# Nanobody substitutions against an Lrp/AsnC ligand binding domain

This site asks a binder to handle several kinds of chemistry at once: a helix with polar and acidic side chains, a loop that mixes hydrophobic residues with an aspartate, and a strand whose backbone offers hydrogen bonds. The target is an Lrp/AsnC ligand binding domain-containing protein from a Paracoccaceae bacterium, and the binder is a 121-residue nanobody. All structures and binding effects here are computed rather than measured, and could be mistaken.

Target sequence: MHCVFVQFRCTPGRTYEVATAIYDREIVSELFSTSGEWDLIAKVYVPDGADIGHYLSENLFDVPGISRTLTTMTFKAF

Starting nanobody: QVQLVESGGGLVQAGGSLRLSCAASGFTSSIIAMHWYRQAPGKEREWVAAINWKKGTTHYADSVKGRFTISRDNAKNTVYLQMNSLKPEDTAVYYCNVQVLPDSLGMEAYWGQGTQVTVSS

Numbering runs sequentially along each chain and follows no antibody scheme. Substitutions are always in the nanobody, and each candidate is built from the best design so far.

## I32L and M107P

Ile32 in CDR1 rests against target Ser57, Phe61 and Asp62. Met107 in CDR3 contacts target Phe61, Ile66 and Thr69, pairing backbones with the last. Introduce I32L and M107P and predicted binding declines. No reliable pose emerges. Proline lacks a backbone NH and could disrupt the pairing, though leucine may contribute too.

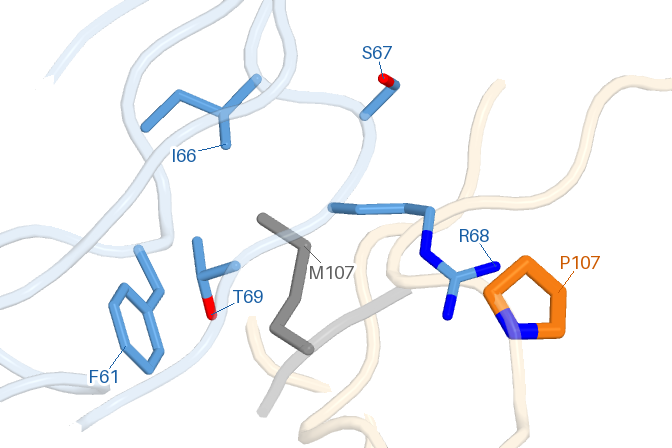
M107P, laid onto the earlier pose near target Phe61, Ile66 and Thr69, with the old side chain gray, the new one orange and target residues blue. These views use one predicted model apiece and draw its polar contacts as dashes; the discussion ignores those that don't recur across predictions.

## K54R and A109S

Lys54 in CDR2 forms a salt bridge with target Glu58, while Ala109 in CDR3 pairs backbones with target Ser67. The K54R/A109S candidate is predicted to perform worse than the starting design. Its placement is uncertain, and the original contacts do not explain why such mild changes cost anything.

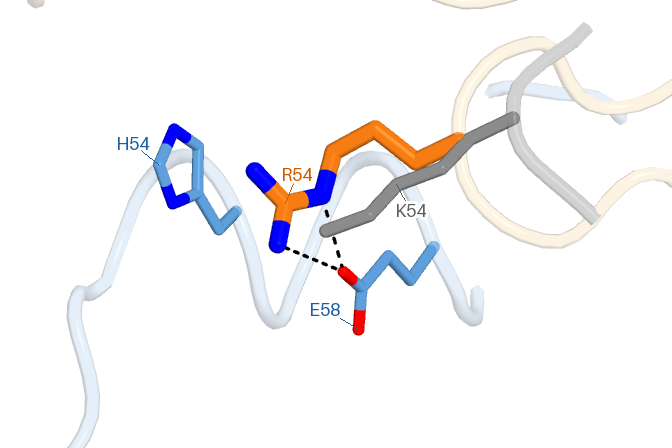
K54R beside target His54 and Glu58.

## K54R and E108D

These substitutions alter the salt bridges from Lys54 to target Glu58 and from CDR3's Glu108 to target Arg68. Predicted affinity is diminished, and the model settles on no pose. Both charges survive, so altered reach is a possible cause, but the effects cannot be separated.

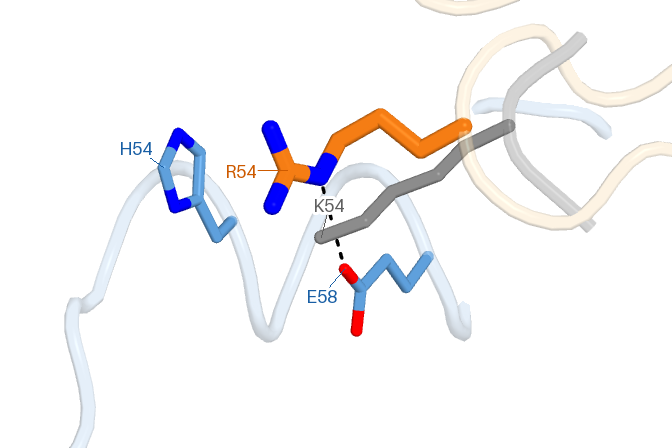
K54R with target His54 and Glu58.

## L101K and G106L

In CDR3, Leu101 leans on target Phe61 and Gly106 grazes target Thr69. Make L101K and G106L together and modelled binding weakens. With no dependable structure, one can only infer that a charge beside the aromatic ring, or lost glycine flexibility, is unwelcome.

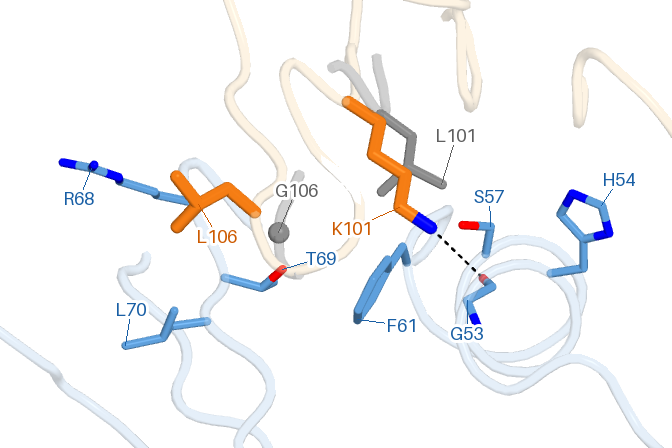
L101K and G106L near target Phe61 and Thr69.

## K55R and L105I

Lys55 in CDR2 hydrogen bonds to the backbone of target Glu58, and Leu105 in CDR3 pairs backbones with target Thr71. The K55R/L105I candidate does worse in prediction than the best design so far. Its pose is unresolved. Charge and hydrophobicity are conserved, so side-chain shape may matter at either position.

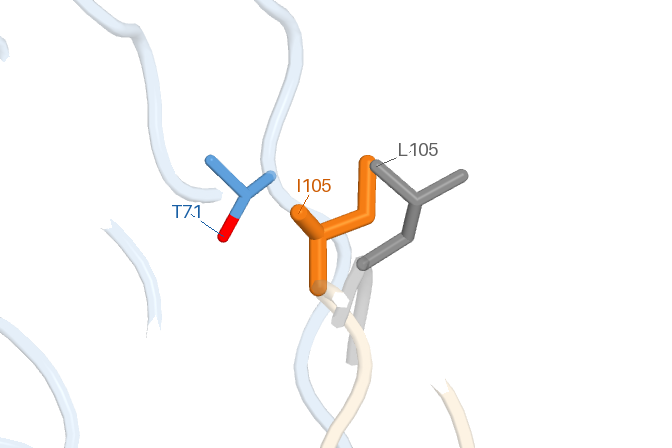
L105I next to target Thr71.

## L101A and A109K

Leu101 touches target Phe61, and Ala109 sits against target Ser67. With L101A and A109K, computed affinity falls and no trustworthy complex forms. Alanine may give up useful hydrophobic contact, or lysine may crowd the strand.

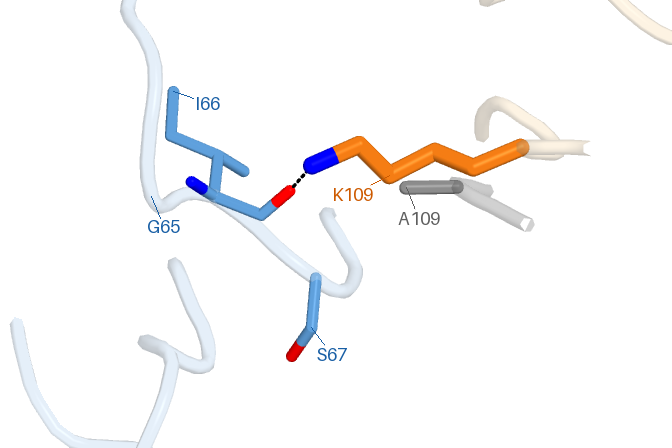
A109K beside target Gly65, Ile66 and Ser67.

## N52H and Q99K

Asn52 in CDR2 hydrogen bonds to target Asp62, and Gln99 in CDR3 to the backbone of target Phe61, Val63 and Ile66. Introduce N52H and Q99K and the prediction is weaker binding. The nanobody cannot be placed with confidence. Probably a ring or a charged amine cannot reproduce the bonding geometry of these amides.

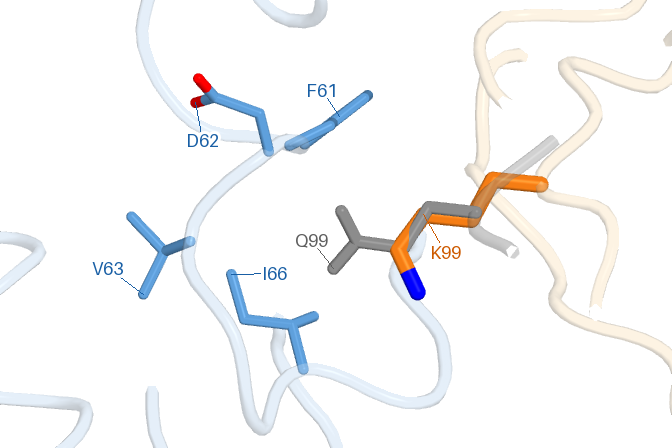
Q99K by target Phe61, Asp62, Val63 and Ile66.

## I32Q and A109H

Ile32 meets target Ser57, Phe61 and Asp62, while Ala109 adjoins target Ser67. The I32Q/A109H candidate is predicted to trail the best design so far, with no credible pose. Glutamine brings polarity to the phenyl ring and histidine brings bulk to the strand, and either could be responsible.

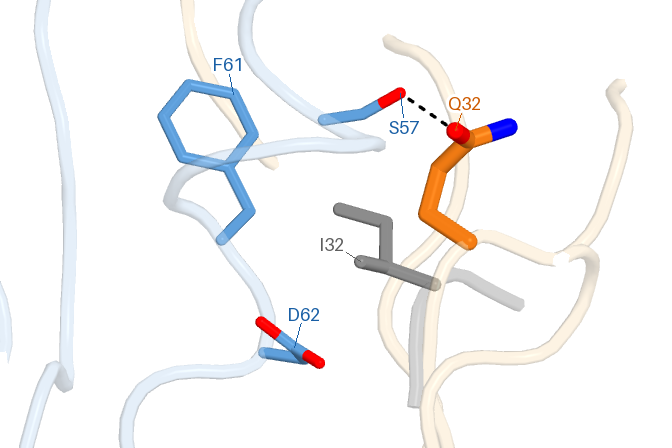
I32Q facing target Ser57, Phe61 and Asp62.

## I32V and A109S

Here Ile32, on target Ser57, Phe61 and Asp62, loses a carbon, and Ala109, on target Ser67, gains a hydroxyl. Predicted affinity improves, and both substitutions are carried forward.

Val32 keeps Ser57 and Phe61 but releases Asp62. Ser109 retains the pairing and adds a hydrogen bond to the Ser67 backbone. Elsewhere, Asn52 gains a bond to the target Ser57 backbone, Leu105 reaches target Met73, and Met107 touches target Ser67. Lys55 and Gln99 lose their bonds to the target Glu58 and Val63 backbones, respectively. The nanobody seems to reseat slightly, and this comparison cannot divide the credit.

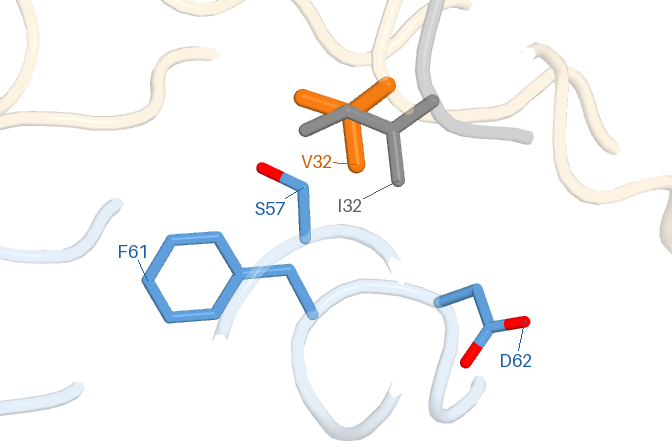
I32V against target Ser57, Phe61 and Asp62.

## A33S

Ala33 in CDR1 lies against target Asp62. Introduce A33S and predicted binding drops sharply, leaving no reliable pose. A hydroxyl might seem a good partner for aspartate, but it may lack the room or angle to bond and repay the cost of shedding water.

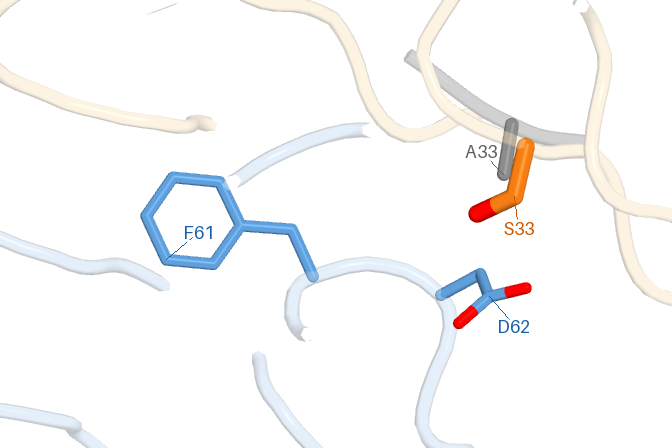
A33S near target Phe61 and Asp62.

## A50P and S109G

Ala50 in CDR2 has no consistent target contact, whereas Ser109 hydrogen bonds to target Ser67. The A50P/S109G candidate performs far worse in prediction than the best design so far. Its orientation is uncertain. Glycine removes the hydroxyl and may loosen the pairing, while proline could distort the nanobody's own strand.

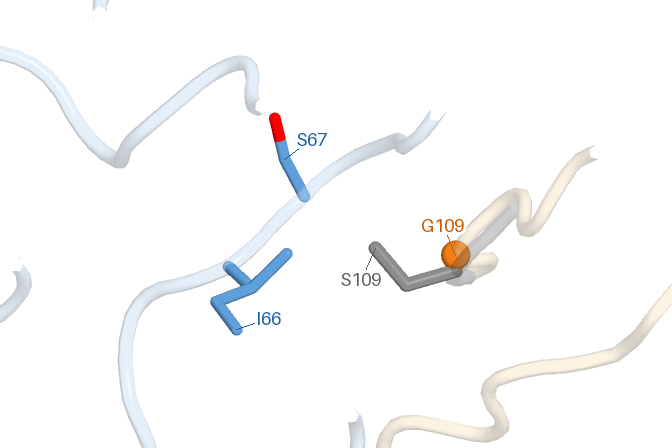
S109G beside target Ile66 and Ser67.

## K54R

Lys54 now hydrogen bonds to target His54 as well as forming its salt bridge with target Glu58. With K54R alone, predicted affinity improves greatly, and this becomes the best design so far.

Arg54 keeps both interactions and also lies against His54, so its broad, flat guanidinium plausibly covers the helix better. Context matters: the earlier K54R/A109S candidate, which ranked below the start, differs only in having Ile32. Valine there apparently lets the combination work.

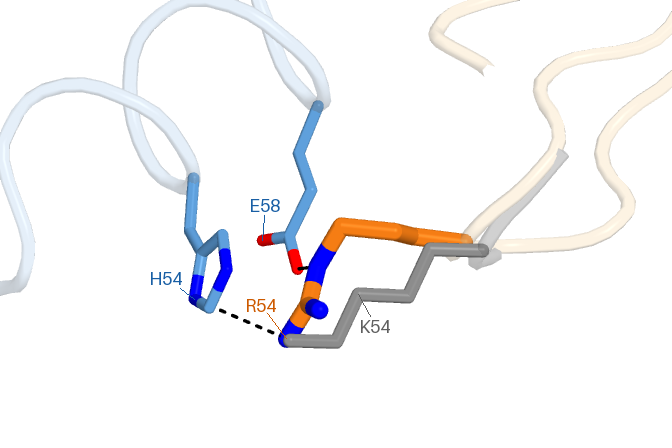
K54R alongside target His54 and Glu58.

## R54L and L105A

Arg54 engages target His54 and Glu58, while Leu105 covers target Thr71 and Met73. Bring in R54L and L105A and modelled binding declines steeply, with no convincing pose. Leucine cannot form the salt bridge and alanine offers little hydrophobic surface, so both ends of the interface may suffer.

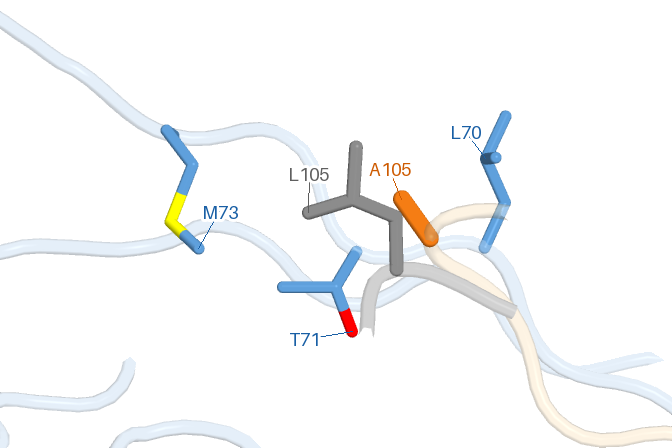
L105A by target Leu70, Thr71 and Met73.

## R54N and K55R

Arg54 spans target His54 and Glu58, and Lys55 rests on Glu58. The R54N/K55R candidate is predicted to do worse than the best design so far. Asn54 only brushes those residues, while Arg55 touches Glu58 without forming a salt bridge. A neighbouring positive charge apparently cannot replace the one at position 54.

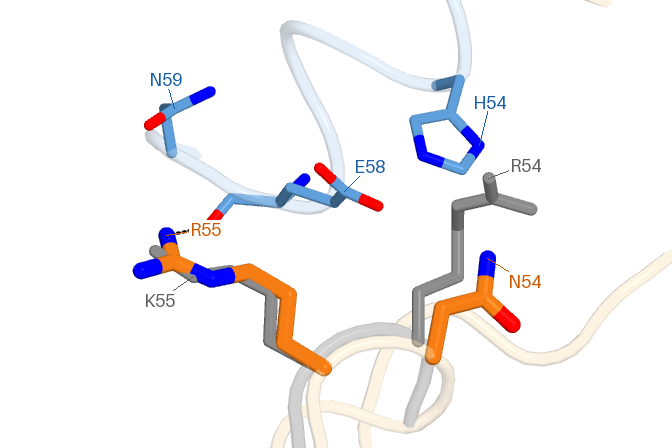
R54N and K55R near target His54, Glu58 and Asn59.

## T58I and S104P

The nanobody's Thr58 in CDR2 makes no lasting target contact, and Ser104 in CDR3 only skims target Gly53. With T58I and S104P, computed affinity improves, and both are kept. Ile58 and Pro104 are just as peripheral, so contacts do not explain the gain. Proline may stiffen CDR3 in a useful shape, but neither substitution is tested alone.

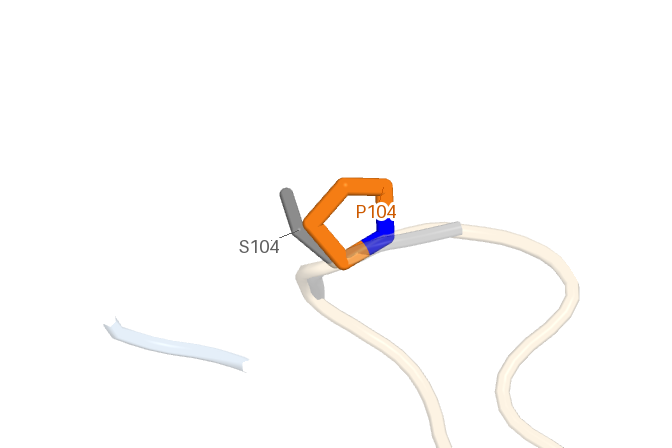
S104P, with no target residue close enough to be drawn.

## N52S and L105F

Asn52 links the target's Ser57 backbone and Asp62, and Leu105 lies on target Thr71 and Met73. Introduce N52S and L105F and expected binding falls steeply. No pose is well supported. Serine may be too short to make the link, or phenylalanine too bulky for the strand surface.

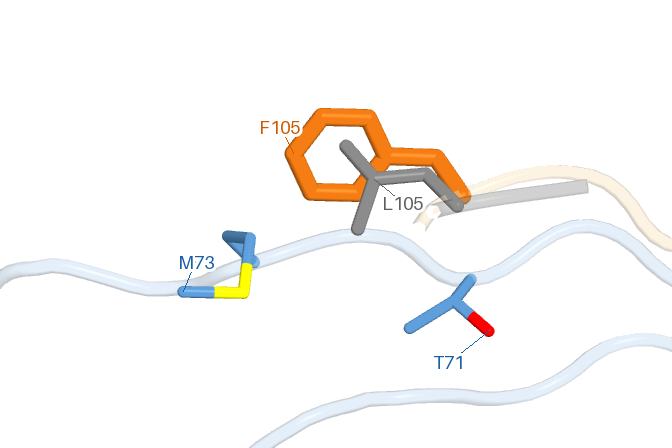
L105F beside target Thr71 and Met73.

## H35N and N52Q

His35 in CDR1 and Asn52 both contact target Asp62, with Asn52 also bonding to target Ser57. The H35N/N52Q candidate is predicted to perform far worse than the best design so far. The nanobody adopts a different pose, with Gln52 on target Pro47 and Tyr55 and Asn35 grazing target Asp48. This suggests that the fit around Asp62 helps set its orientation.

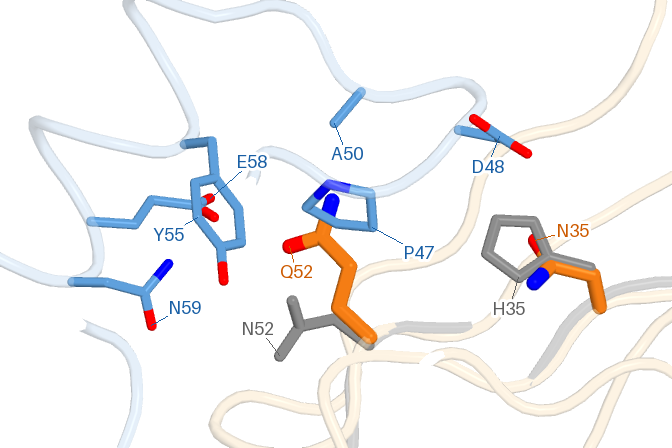
N52Q and H35N near target Pro47, Asp48 and Tyr55, with the old binder laid onto the new pose.

## K55R and L101V

Lys55 rests on target Glu58, and Leu101 now contacts target Gly53. With K55R and L101V, predicted affinity is greatly diminished and the pose is undetermined. Valine may fall short of the helix, or arginine may crowd the neighbouring Arg54.

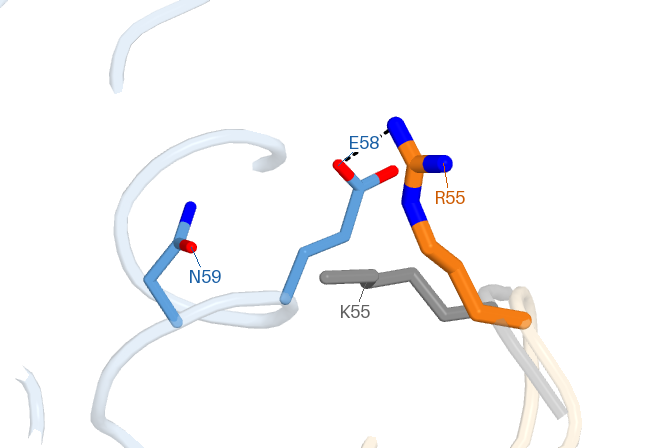
K55R near target Glu58 and Asn59.

## The final design and what the predictions favor

The best design overall carries I32V, K54R, T58I, S104P and A109S. It is predicted to bind far better than the start, with a confidently modelled interface.

Final nanobody: QVQLVESGGGLVQAGGSLRLSCAASGFTSSIVAMHWYRQAPGKEREWVAAINWRKGTIHYADSVKGRFTISRDNAKNTVYLQMNSLKPEDTAVYYCNVQVLPDPLGMESYWGQGTQVTVSS

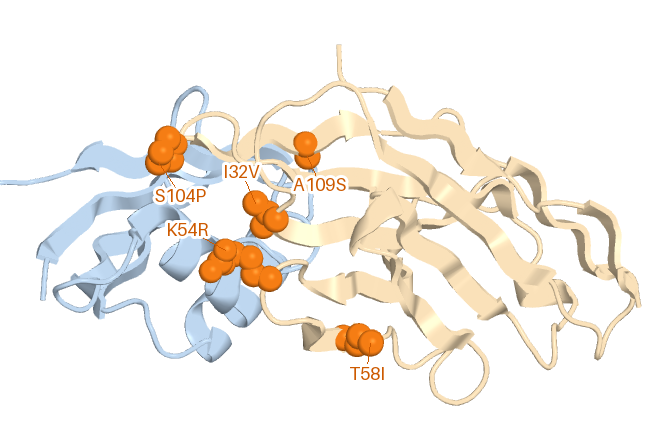
The final complex, with the target pale blue, the binder pale orange and side chains that differ from the start as orange spheres.

Along the target strand, the predictions favor CDR3 backbone pairing: Leu105 with target Thr71, Met107 with target Thr69, and Ser109 with target Ser67. Leucine and methionine supply hydrophobic cover, and serine a small hydrogen-bonding group. On the helix, they favor arginine at nanobody position 54 against target His54 and Glu58, together with the compact Val32 on target Ser57.

Around the target loop, they favor keeping Ala33, His35 and Asn52 at target Asp62, and the Gln99 amide on the backbone of target Phe61 and Ile66. Framework Tyr37 and Trp47 meet target Gly65 and Pro64, though neither is varied. Ile58 and Pro104 are worth retaining as a pair.

The clearest thing to avoid is serine at position 33. Evidence from paired substitutions also argues, less firmly, against losing the charge at 54, replacing Asn52, Lys55, Leu101 or Leu105, and putting proline at 107 or a bulky residue at 109.